# Design review: a minibinder for a MarR family transcriptional regulator

The target is a DNA-binding MarR family transcriptional regulator from Actinomycetes.

Target sequence: MTSSHRRGPRTADVSSAVESAAEVLTALWDRTQQTSRTRVSPSQMQALAIVERHGQINLNGLAAELDAIPSSASRLCDRLQAAGLLTRAASVHNRREVMLALTRDGRALLAEIGRNRHQALARILADMSPDGREALLTGLSEFNDAVRSAGADEPWEQHA

Starting minibinder: SERIRSQAARVARLFRRNGQTDEAEALVSLVENGISAEDMQKINDLYIIGEEEKAARLVRELA

Structures and binding changes alike come from a computer model that judges predicted interfaces; nothing here was measured.

## 1. Asn44→Leu

The first mutant replaced Asn44, in the binder's helix 3, with leucine. It scored far below the starting design, which therefore remained the working design. Asn44 had used its side chain to hydrogen-bond to the backbone of the target's Asp67. The model could not place the leucine mutant reliably, so there were no new contacts to read. A likely reason is that leucine's side chain cannot form hydrogen bonds, leaving that backbone unsatisfied.

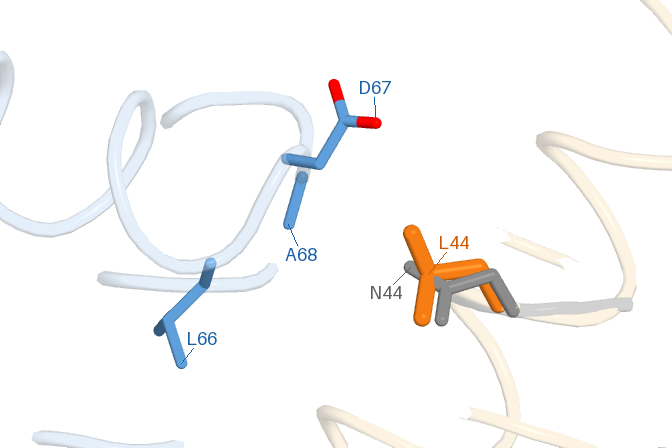
Binder mutation Asn44→Leu near target residues Leu66, Asp67 and Ala68, with the old side chain in gray, the new one in orange and the target in blue. In every panel, a dashed line is a polar contact in that particular model; only those that persist from model to model count as bonds in the text.

## 2. Arg10→Glu

This mutation reversed the charge at position 10, in the binder's helix 1. The mutant ranked worse and was not carried forward. In the working design, Arg10 formed a salt bridge with the target's Asp67, hydrogen-bonded to the backbone of Leu66 and lay against Gln46. No dependable pose came back for the glutamate version. Charge offers a plausible explanation: glutamate would bring a second negative group toward Asp67, where arginine had brought a positive one.

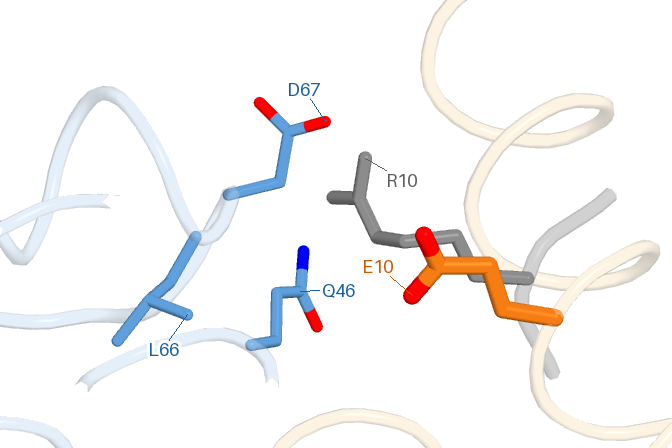
Binder mutation Arg10→Glu, shown with target residues Gln46, Leu66 and Asp67.

## 3. Arg3→Lys

Here one positively charged residue replaced another near the start of helix 1. Predicted binding was essentially unchanged, and the working design stayed as it was. Arg3 had packed against the target's Asp67 and formed a salt bridge with it, whereas Lys3 made only slight contact with that residue. Since so much contact was lost at so little predicted cost, the Arg3 salt bridge probably contributed little.

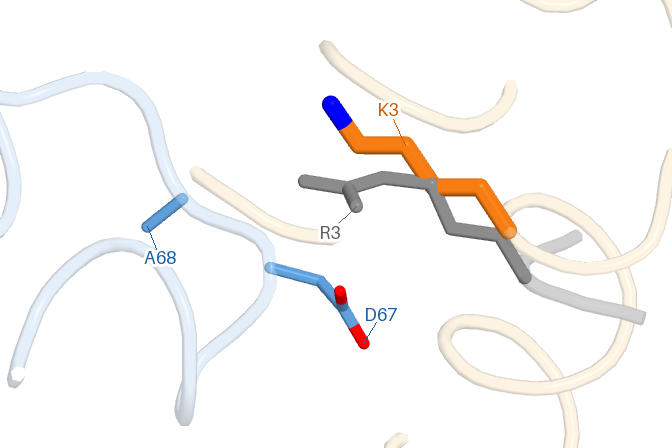
Binder mutation Arg3→Lys, shown with target residues Asp67 and Ala68.

## 4. Ile49→Leu

Position 49 lies toward the end of helix 3, and this mutation exchanged isoleucine for its isomer leucine. By the model, the mutant was less likely to bind, so isoleucine was kept. Both side chains packed against the target's Ser72 and Arg75, so the listed contacts do not explain the drop. The two residues match in size and polarity, which leaves side-chain shape as a possible but unproven cause.

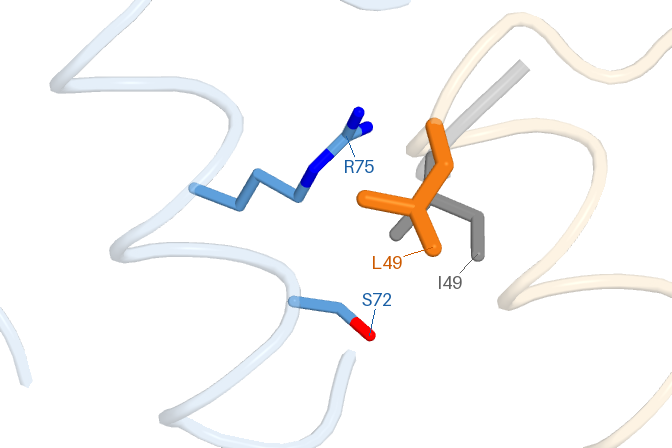
Binder mutation Ile49→Leu, shown with target residues Ser72 and Arg75.

## 5. Asp45→Met

This mutant exchanged the charged Asp45 of helix 3 for a longer, uncharged methionine. It was predicted to destabilize the complex severely, and the working design did not change. Asp45 had packed against the target's Ala68 and Ser72 while its side chain hydrogen-bonded to the backbone of Ile69. The model found no trustworthy placement for the mutant. Methionine has neither the charge nor the hydrogen-bonding ability of aspartate, and losing them may account for at least part of the fall.

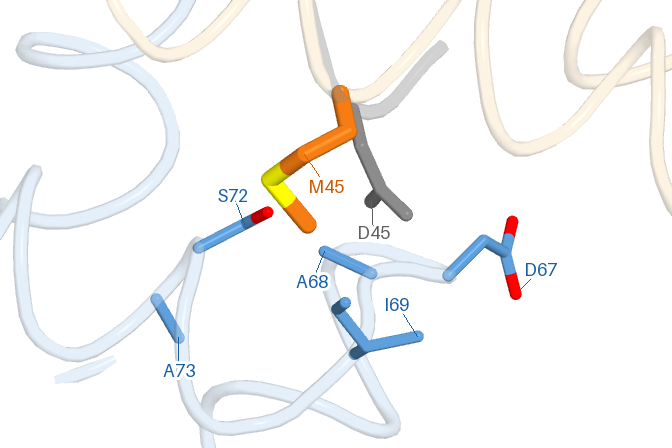
Binder mutation Asp45→Met, laid onto the earlier design's pose, with target residues Asp67, Ala68, Ile69, Ser72 and Ala73.

## 6. Glu2→Gln

The next mutation removed a negative charge at the second residue of helix 1. The mutant ranked about level with the working design, which was retained. Neither Glu2 nor Gln2 kept a lasting contact with the target, so a small effect is unsurprising. Elsewhere in the model, the binder's Ser6 gained a hydrogen bond to the target's Asp67, and Arg10 gained one to the backbone of Glu65. Those additions brought no clear predicted benefit.

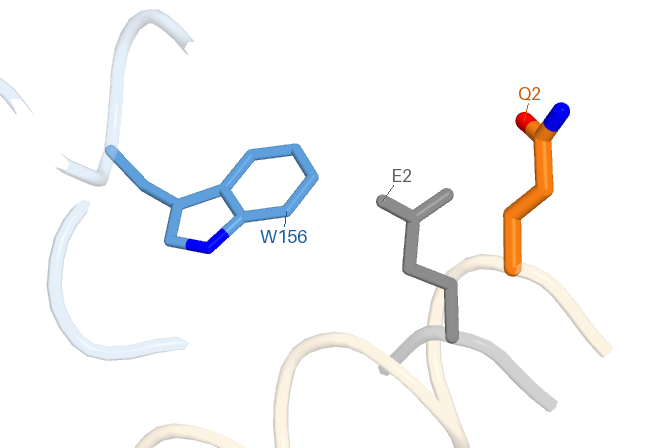
Binder mutation Glu2→Gln, shown with target residue Trp156.

## 7. Gln7→Arg

In this mutant, the neutral Gln7 of helix 1 became a positively charged arginine. It scored below the working design and was set aside. Gln7 had packed against the target's Asp67 and hydrogen-bonded to its backbone. Arg7 kept both interactions and added a salt bridge with Asp67, so the contacts would have suggested a gain. They do not explain the loss; an added salt bridge was simply no guarantee of a better prediction.

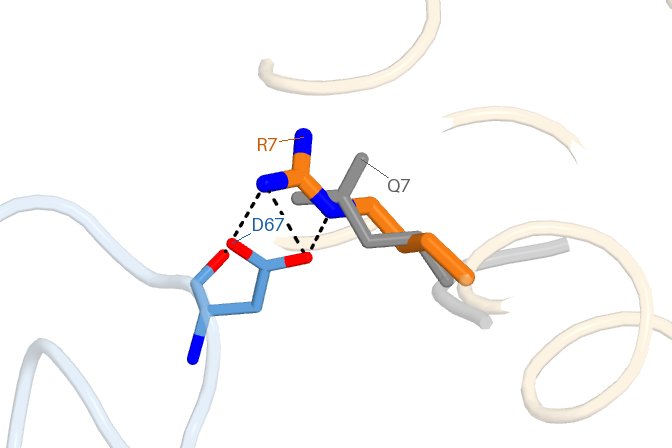
Binder mutation Gln7→Arg, shown with target residue Asp67.

## 8. Ile48→Leu

This was another exchange of isoleucine for leucine, one position before Ile49 in helix 3. Predicted binding was greatly reduced, and Ile48 stayed in the working design. Ile48 had packed against four target residues: Leu66, Ala68, Ser72 and Leu76. The leucine mutant yielded no pose worth interpreting. Because leucine is equally greasy and equal in size, the difference may lie in side-chain shape, to which this well-packed position could be sensitive.

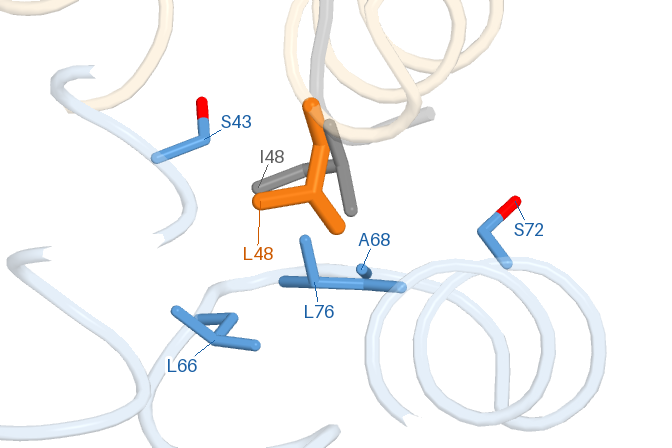
Binder mutation Ile48→Leu, shown with target residues Ser43, Leu66, Ala68, Ser72 and Leu76.

## 9. Gly50→Glu

The mutation put a negatively charged side chain on the loop just after helix 3, where there had been none. The mutant ranked better and became the new working design. Gly50 had only grazed the target's Arg79. Glu50 formed a salt bridge with Arg79, hydrogen-bonded to Ser41 and Gln44, and packed against all three. The opposite charge of Arg79 probably made glutamate a good match for this part of the target.

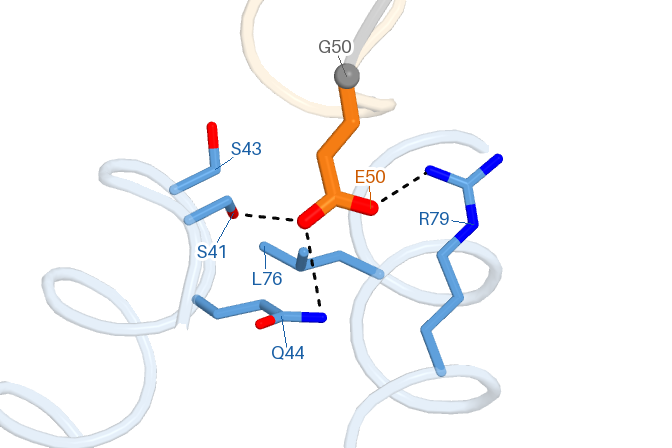
Binder mutation Gly50→Glu, shown with target residues Ser41, Ser43, Gln44, Leu76 and Arg79.

## 10. Asn44→Leu, with Glu50 present

The helix 3 mutation from the first mutant was repeated, now in the design carrying Glu50. Once more it ranked far worse, and Asn44 was kept. The asparagine side chain still hydrogen-bonded to the backbone of the target's Asp67, and the leucine mutant again lacked a reliable pose. The new loop contacts did not rescue it, which fits the earlier inference that a nonpolar side chain cannot replace asparagine's hydrogen bonding here.

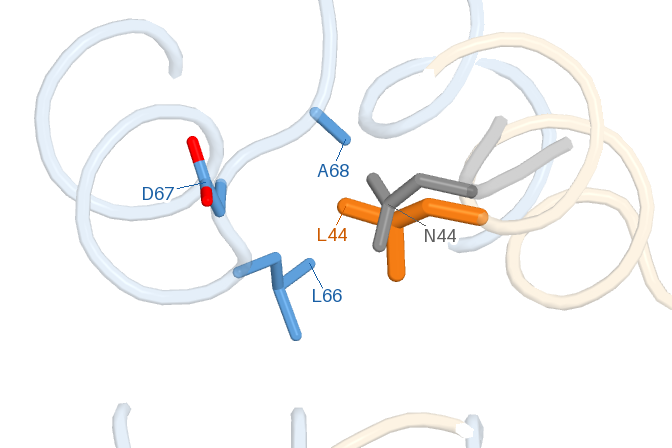
Binder mutation Asn44→Leu in the Glu50 design, shown with target residues Leu66, Asp67 and Ala68.

## 11. Glu25→Asp

This mutation shortened an acidic side chain in the binder's helix 2 while keeping its charge. Predicted binding was nearly the same, so the working design was left alone. Position 25 had no steady contact with the target before or after, which fits the flat result. The model did show Asn44 gaining a hydrogen bond to the backbone of the target's Leu66, but without any clear improvement.

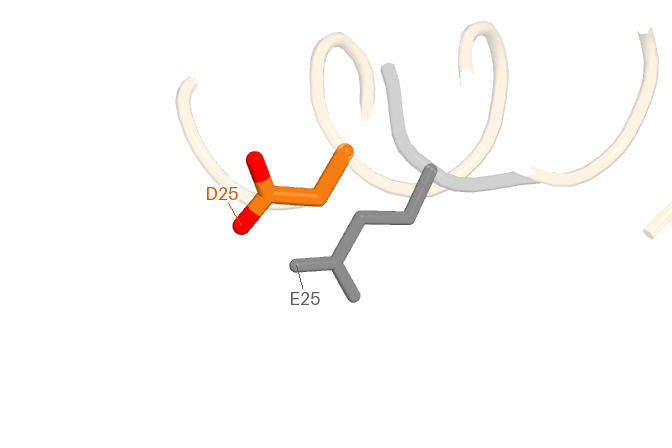
Binder mutation Glu25→Asp, with no target residue close enough to be drawn.

## 12. Glu50→Met

The recently introduced Glu50 was replaced with methionine, which is uncharged. The mutant was less likely to bind, by the model, and Glu50 remained. Met50 still packed against the target's Ser41, Gln44 and Arg79 and also reached Leu76, but the salt bridge with Arg79 and the hydrogen bonds to Ser41 and Gln44 were gone. Elsewhere, Arg3 lost its packing on Asp67 and Asp45 its packing on Ile69, while Asp45 gained a hydrogen bond to Ser72. Losing the charge at position 50 probably mattered more than the extra greasy contact.

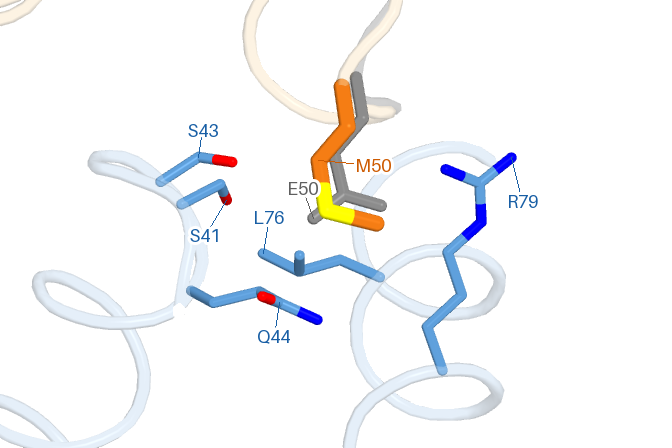
Binder mutation Glu50→Met, shown with target residues Ser41, Ser43, Gln44, Leu76 and Arg79.

## 13. Gln7→Arg, with Glu50 present

The glutamine-to-arginine mutation in helix 1 was also tried again on the Glu50 design. It ranked worse here too, and Gln7 was retained. As before, Arg7 kept the packing and backbone hydrogen bond to the target's Asp67 and added a salt bridge. The binder's Arg13 newly packed against Thr26, while Gln41 lost its packing on Ile69. That last change might have contributed, but the contacts give no firm explanation.

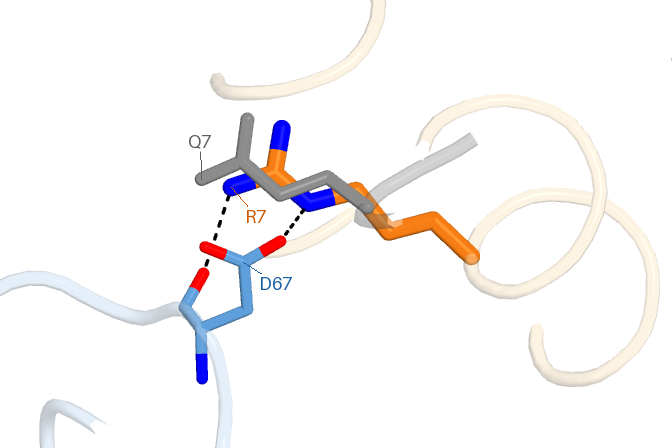
Binder mutation Gln7→Arg in the Glu50 design, shown with target residue Asp67.

## 14. Glu50→Trp

This mutant placed a large aromatic side chain at the loop position. It scored far below the working design, which kept Glu50. The glutamate's salt bridge with the target's Arg79 and its hydrogen bonds to Ser41 and Gln44 were the interactions at stake, and the model offered no confident placement for tryptophan. Its bulk and lack of negative charge both plausibly counted against it, though this mutant cannot separate the two.

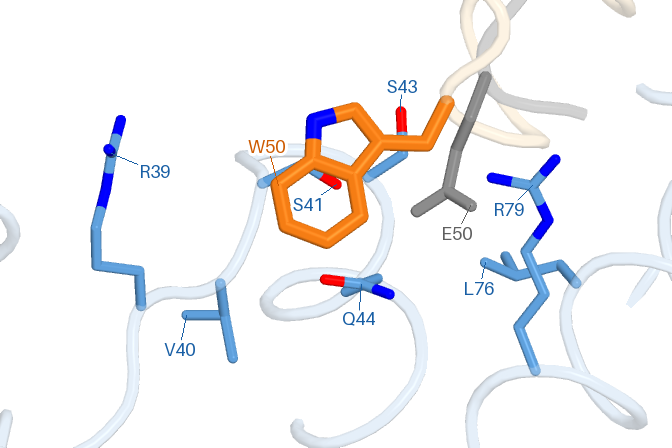
Binder mutation Glu50→Trp, shown with target residues Arg39, Val40, Ser41, Ser43, Gln44, Leu76 and Arg79.

## 15. Ile49→Asn

Here a polar side chain replaced the greasy one at position 49 of helix 3. The mutant was predicted to destabilize the complex, and Ile49 stayed. Isoleucine had packed against the target's Ser72 and Arg75, with its backbone hydrogen-bonded to Arg79. Asn49 hydrogen-bonded to Ser72 and Arg75 but packed only against Ser72. The new polar contacts evidently did not compensate in the model, perhaps because the position prefers a greasy side chain.

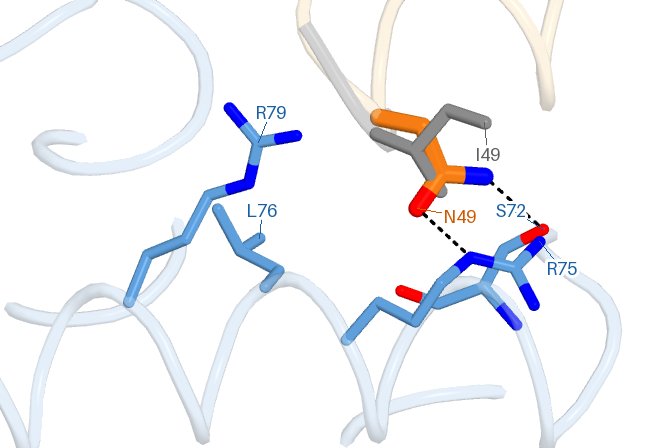
Binder mutation Ile49→Asn, shown with target residues Ser72, Arg75, Leu76 and Arg79.

## 16. Leu14→Phe

This mutation exchanged a greasy side chain in helix 1 for a larger, aromatic one. Predicted binding improved, and the mutant became the working design, now carrying both Phe14 and Glu50. Leucine and phenylalanine alike packed against the target's Pro42; phenylalanine's larger surface may have suited it better. Other binder residues also gained contacts: Arg10 with Leu66, Arg17 with Thr26, and Asn44 with the backbone of Leu66. How much each contributed is unclear.

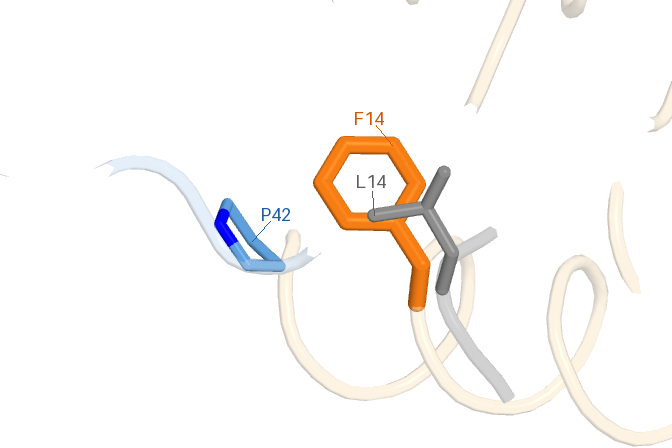
Binder mutation Leu14→Phe, shown with target residue Pro42.

## 17. Arg17→Met

Position 17, farther along helix 1, exchanged a charged side chain for an uncharged one. The result was about even with the working design, so Arg17 was kept. Arginine had packed against the target's Thr26 and Asp30 and formed a salt bridge with Asp30. Methionine kept the packing but lost the salt bridge, and Asp45 gained a hydrogen bond to Ser72. The charge at position 17 therefore appears dispensable in the model.

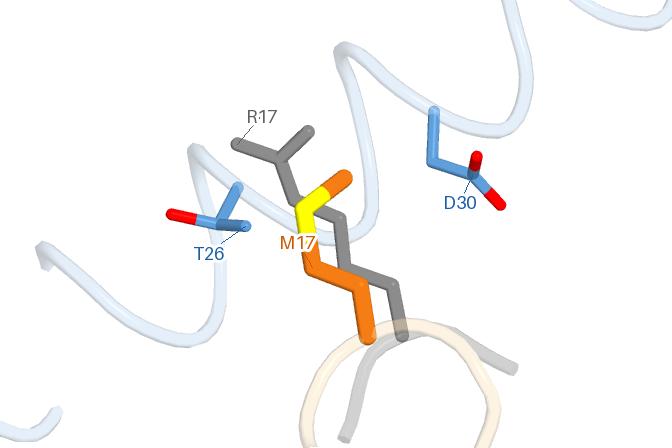
Binder mutation Arg17→Met, shown with target residues Thr26 and Asp30.

## 18. Asp45→Asn

This mutant kept nearly the same side-chain size at position 45 of helix 3 but removed the negative charge. It ranked far worse, leaving Asp45 in place. Asn45 still hydrogen-bonded to the backbone of the target's Ile69 and packed against Ile69 and Ser72, but lost Ala68. In helix 1, hydrogen bonds from Arg3 and Ser6 to Asp67 and from Arg10 to Gln46 also disappeared, while Arg13 gained packing on Thr26. The Ile69 hydrogen bond was clearly not enough; aspartate's charge seems important, though the contacts do not show why.

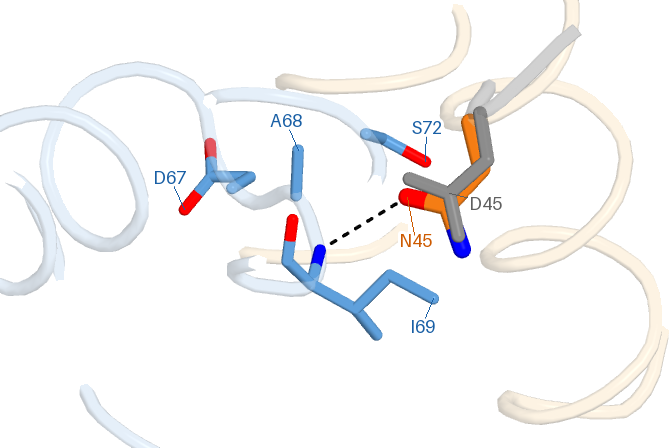
Binder mutation Asp45→Asn, shown with target residues Asp67, Ala68, Ile69 and Ser72.

## 19. Arg3→Met

The charge at position 3 of helix 1 was removed altogether. The mutant ranked about the same, and the working design was unchanged. Arg3 had packed against the target's Asp67, formed a salt bridge with it and hydrogen-bonded to its backbone; Met3 kept only the packing. As with lysine, weakening these interactions had little predicted effect, suggesting that position 3 tolerates change.

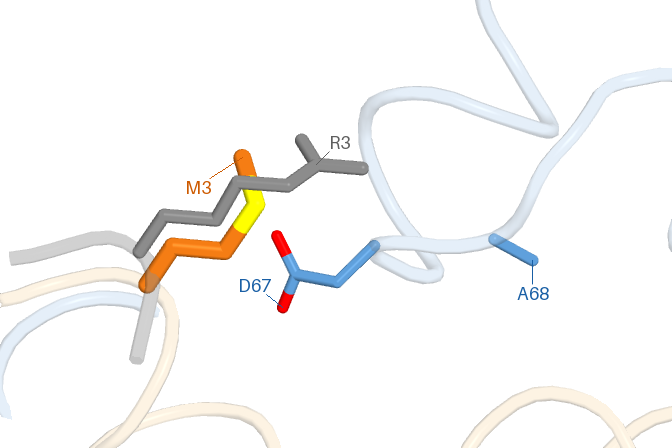
Binder mutation Arg3→Met, shown with target residues Asp67 and Ala68.

## The final design

The best design carried two mutations, Gly50→Glu and Leu14→Phe, and ranked far better than the starting design by the model.

Final minibinder: SERIRSQAARVARFFRRNGQTDEAEALVSLVENGISAEDMQKINDLYIIEEEEKAARLVRELA

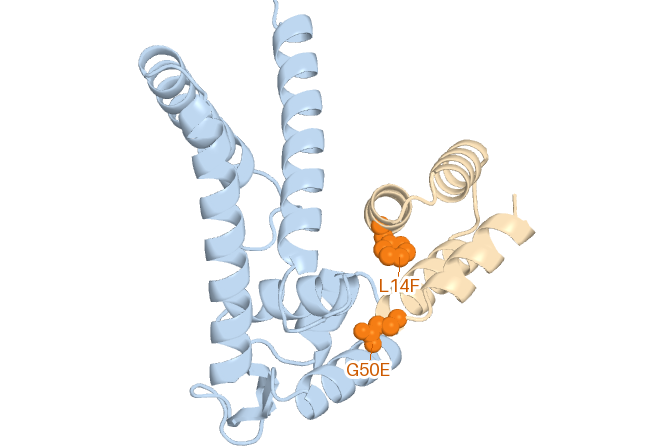
The whole final complex, with the target in pale blue, the binder in pale orange, and the changed side chains Phe14 and Glu50 as orange spheres.

## What this target wants from a binder

The predictions favored a binder whose helix 3 fits closely against the target's Leu66–Leu76 stretch. Position 48 called for isoleucine, and even leucine was costly. Position 49 also favored isoleucine over leucine or asparagine. Position 44 needed a side chain able to hydrogen-bond to the target's backbone around Asp67, and leucine failed there twice. Position 45 favored aspartate specifically: asparagine kept the hydrogen bond to Ile69 and still ranked far worse.

On the loop, position 50 favored a negatively charged side chain facing the target's Arg79. Glutamate outranked glycine, methionine and tryptophan. In helix 1, position 14 favored phenylalanine over leucine against Pro42, and position 10 favored arginine over glutamate beside the acidic Asp67.

Positive charge near Asp67 was not always useful, however. Gln7 outranked arginine twice despite the added salt bridge, and Arg3 could become lysine or methionine at little predicted cost. Arg17 likewise tolerated methionine, which makes positions 3 and 17 reasonable places for further variation. The predictions advise against greasy replacements at 44 and 45, reversed charge at 10, and bulk without charge at 50. They also warn against judging a mutation by its contact list alone.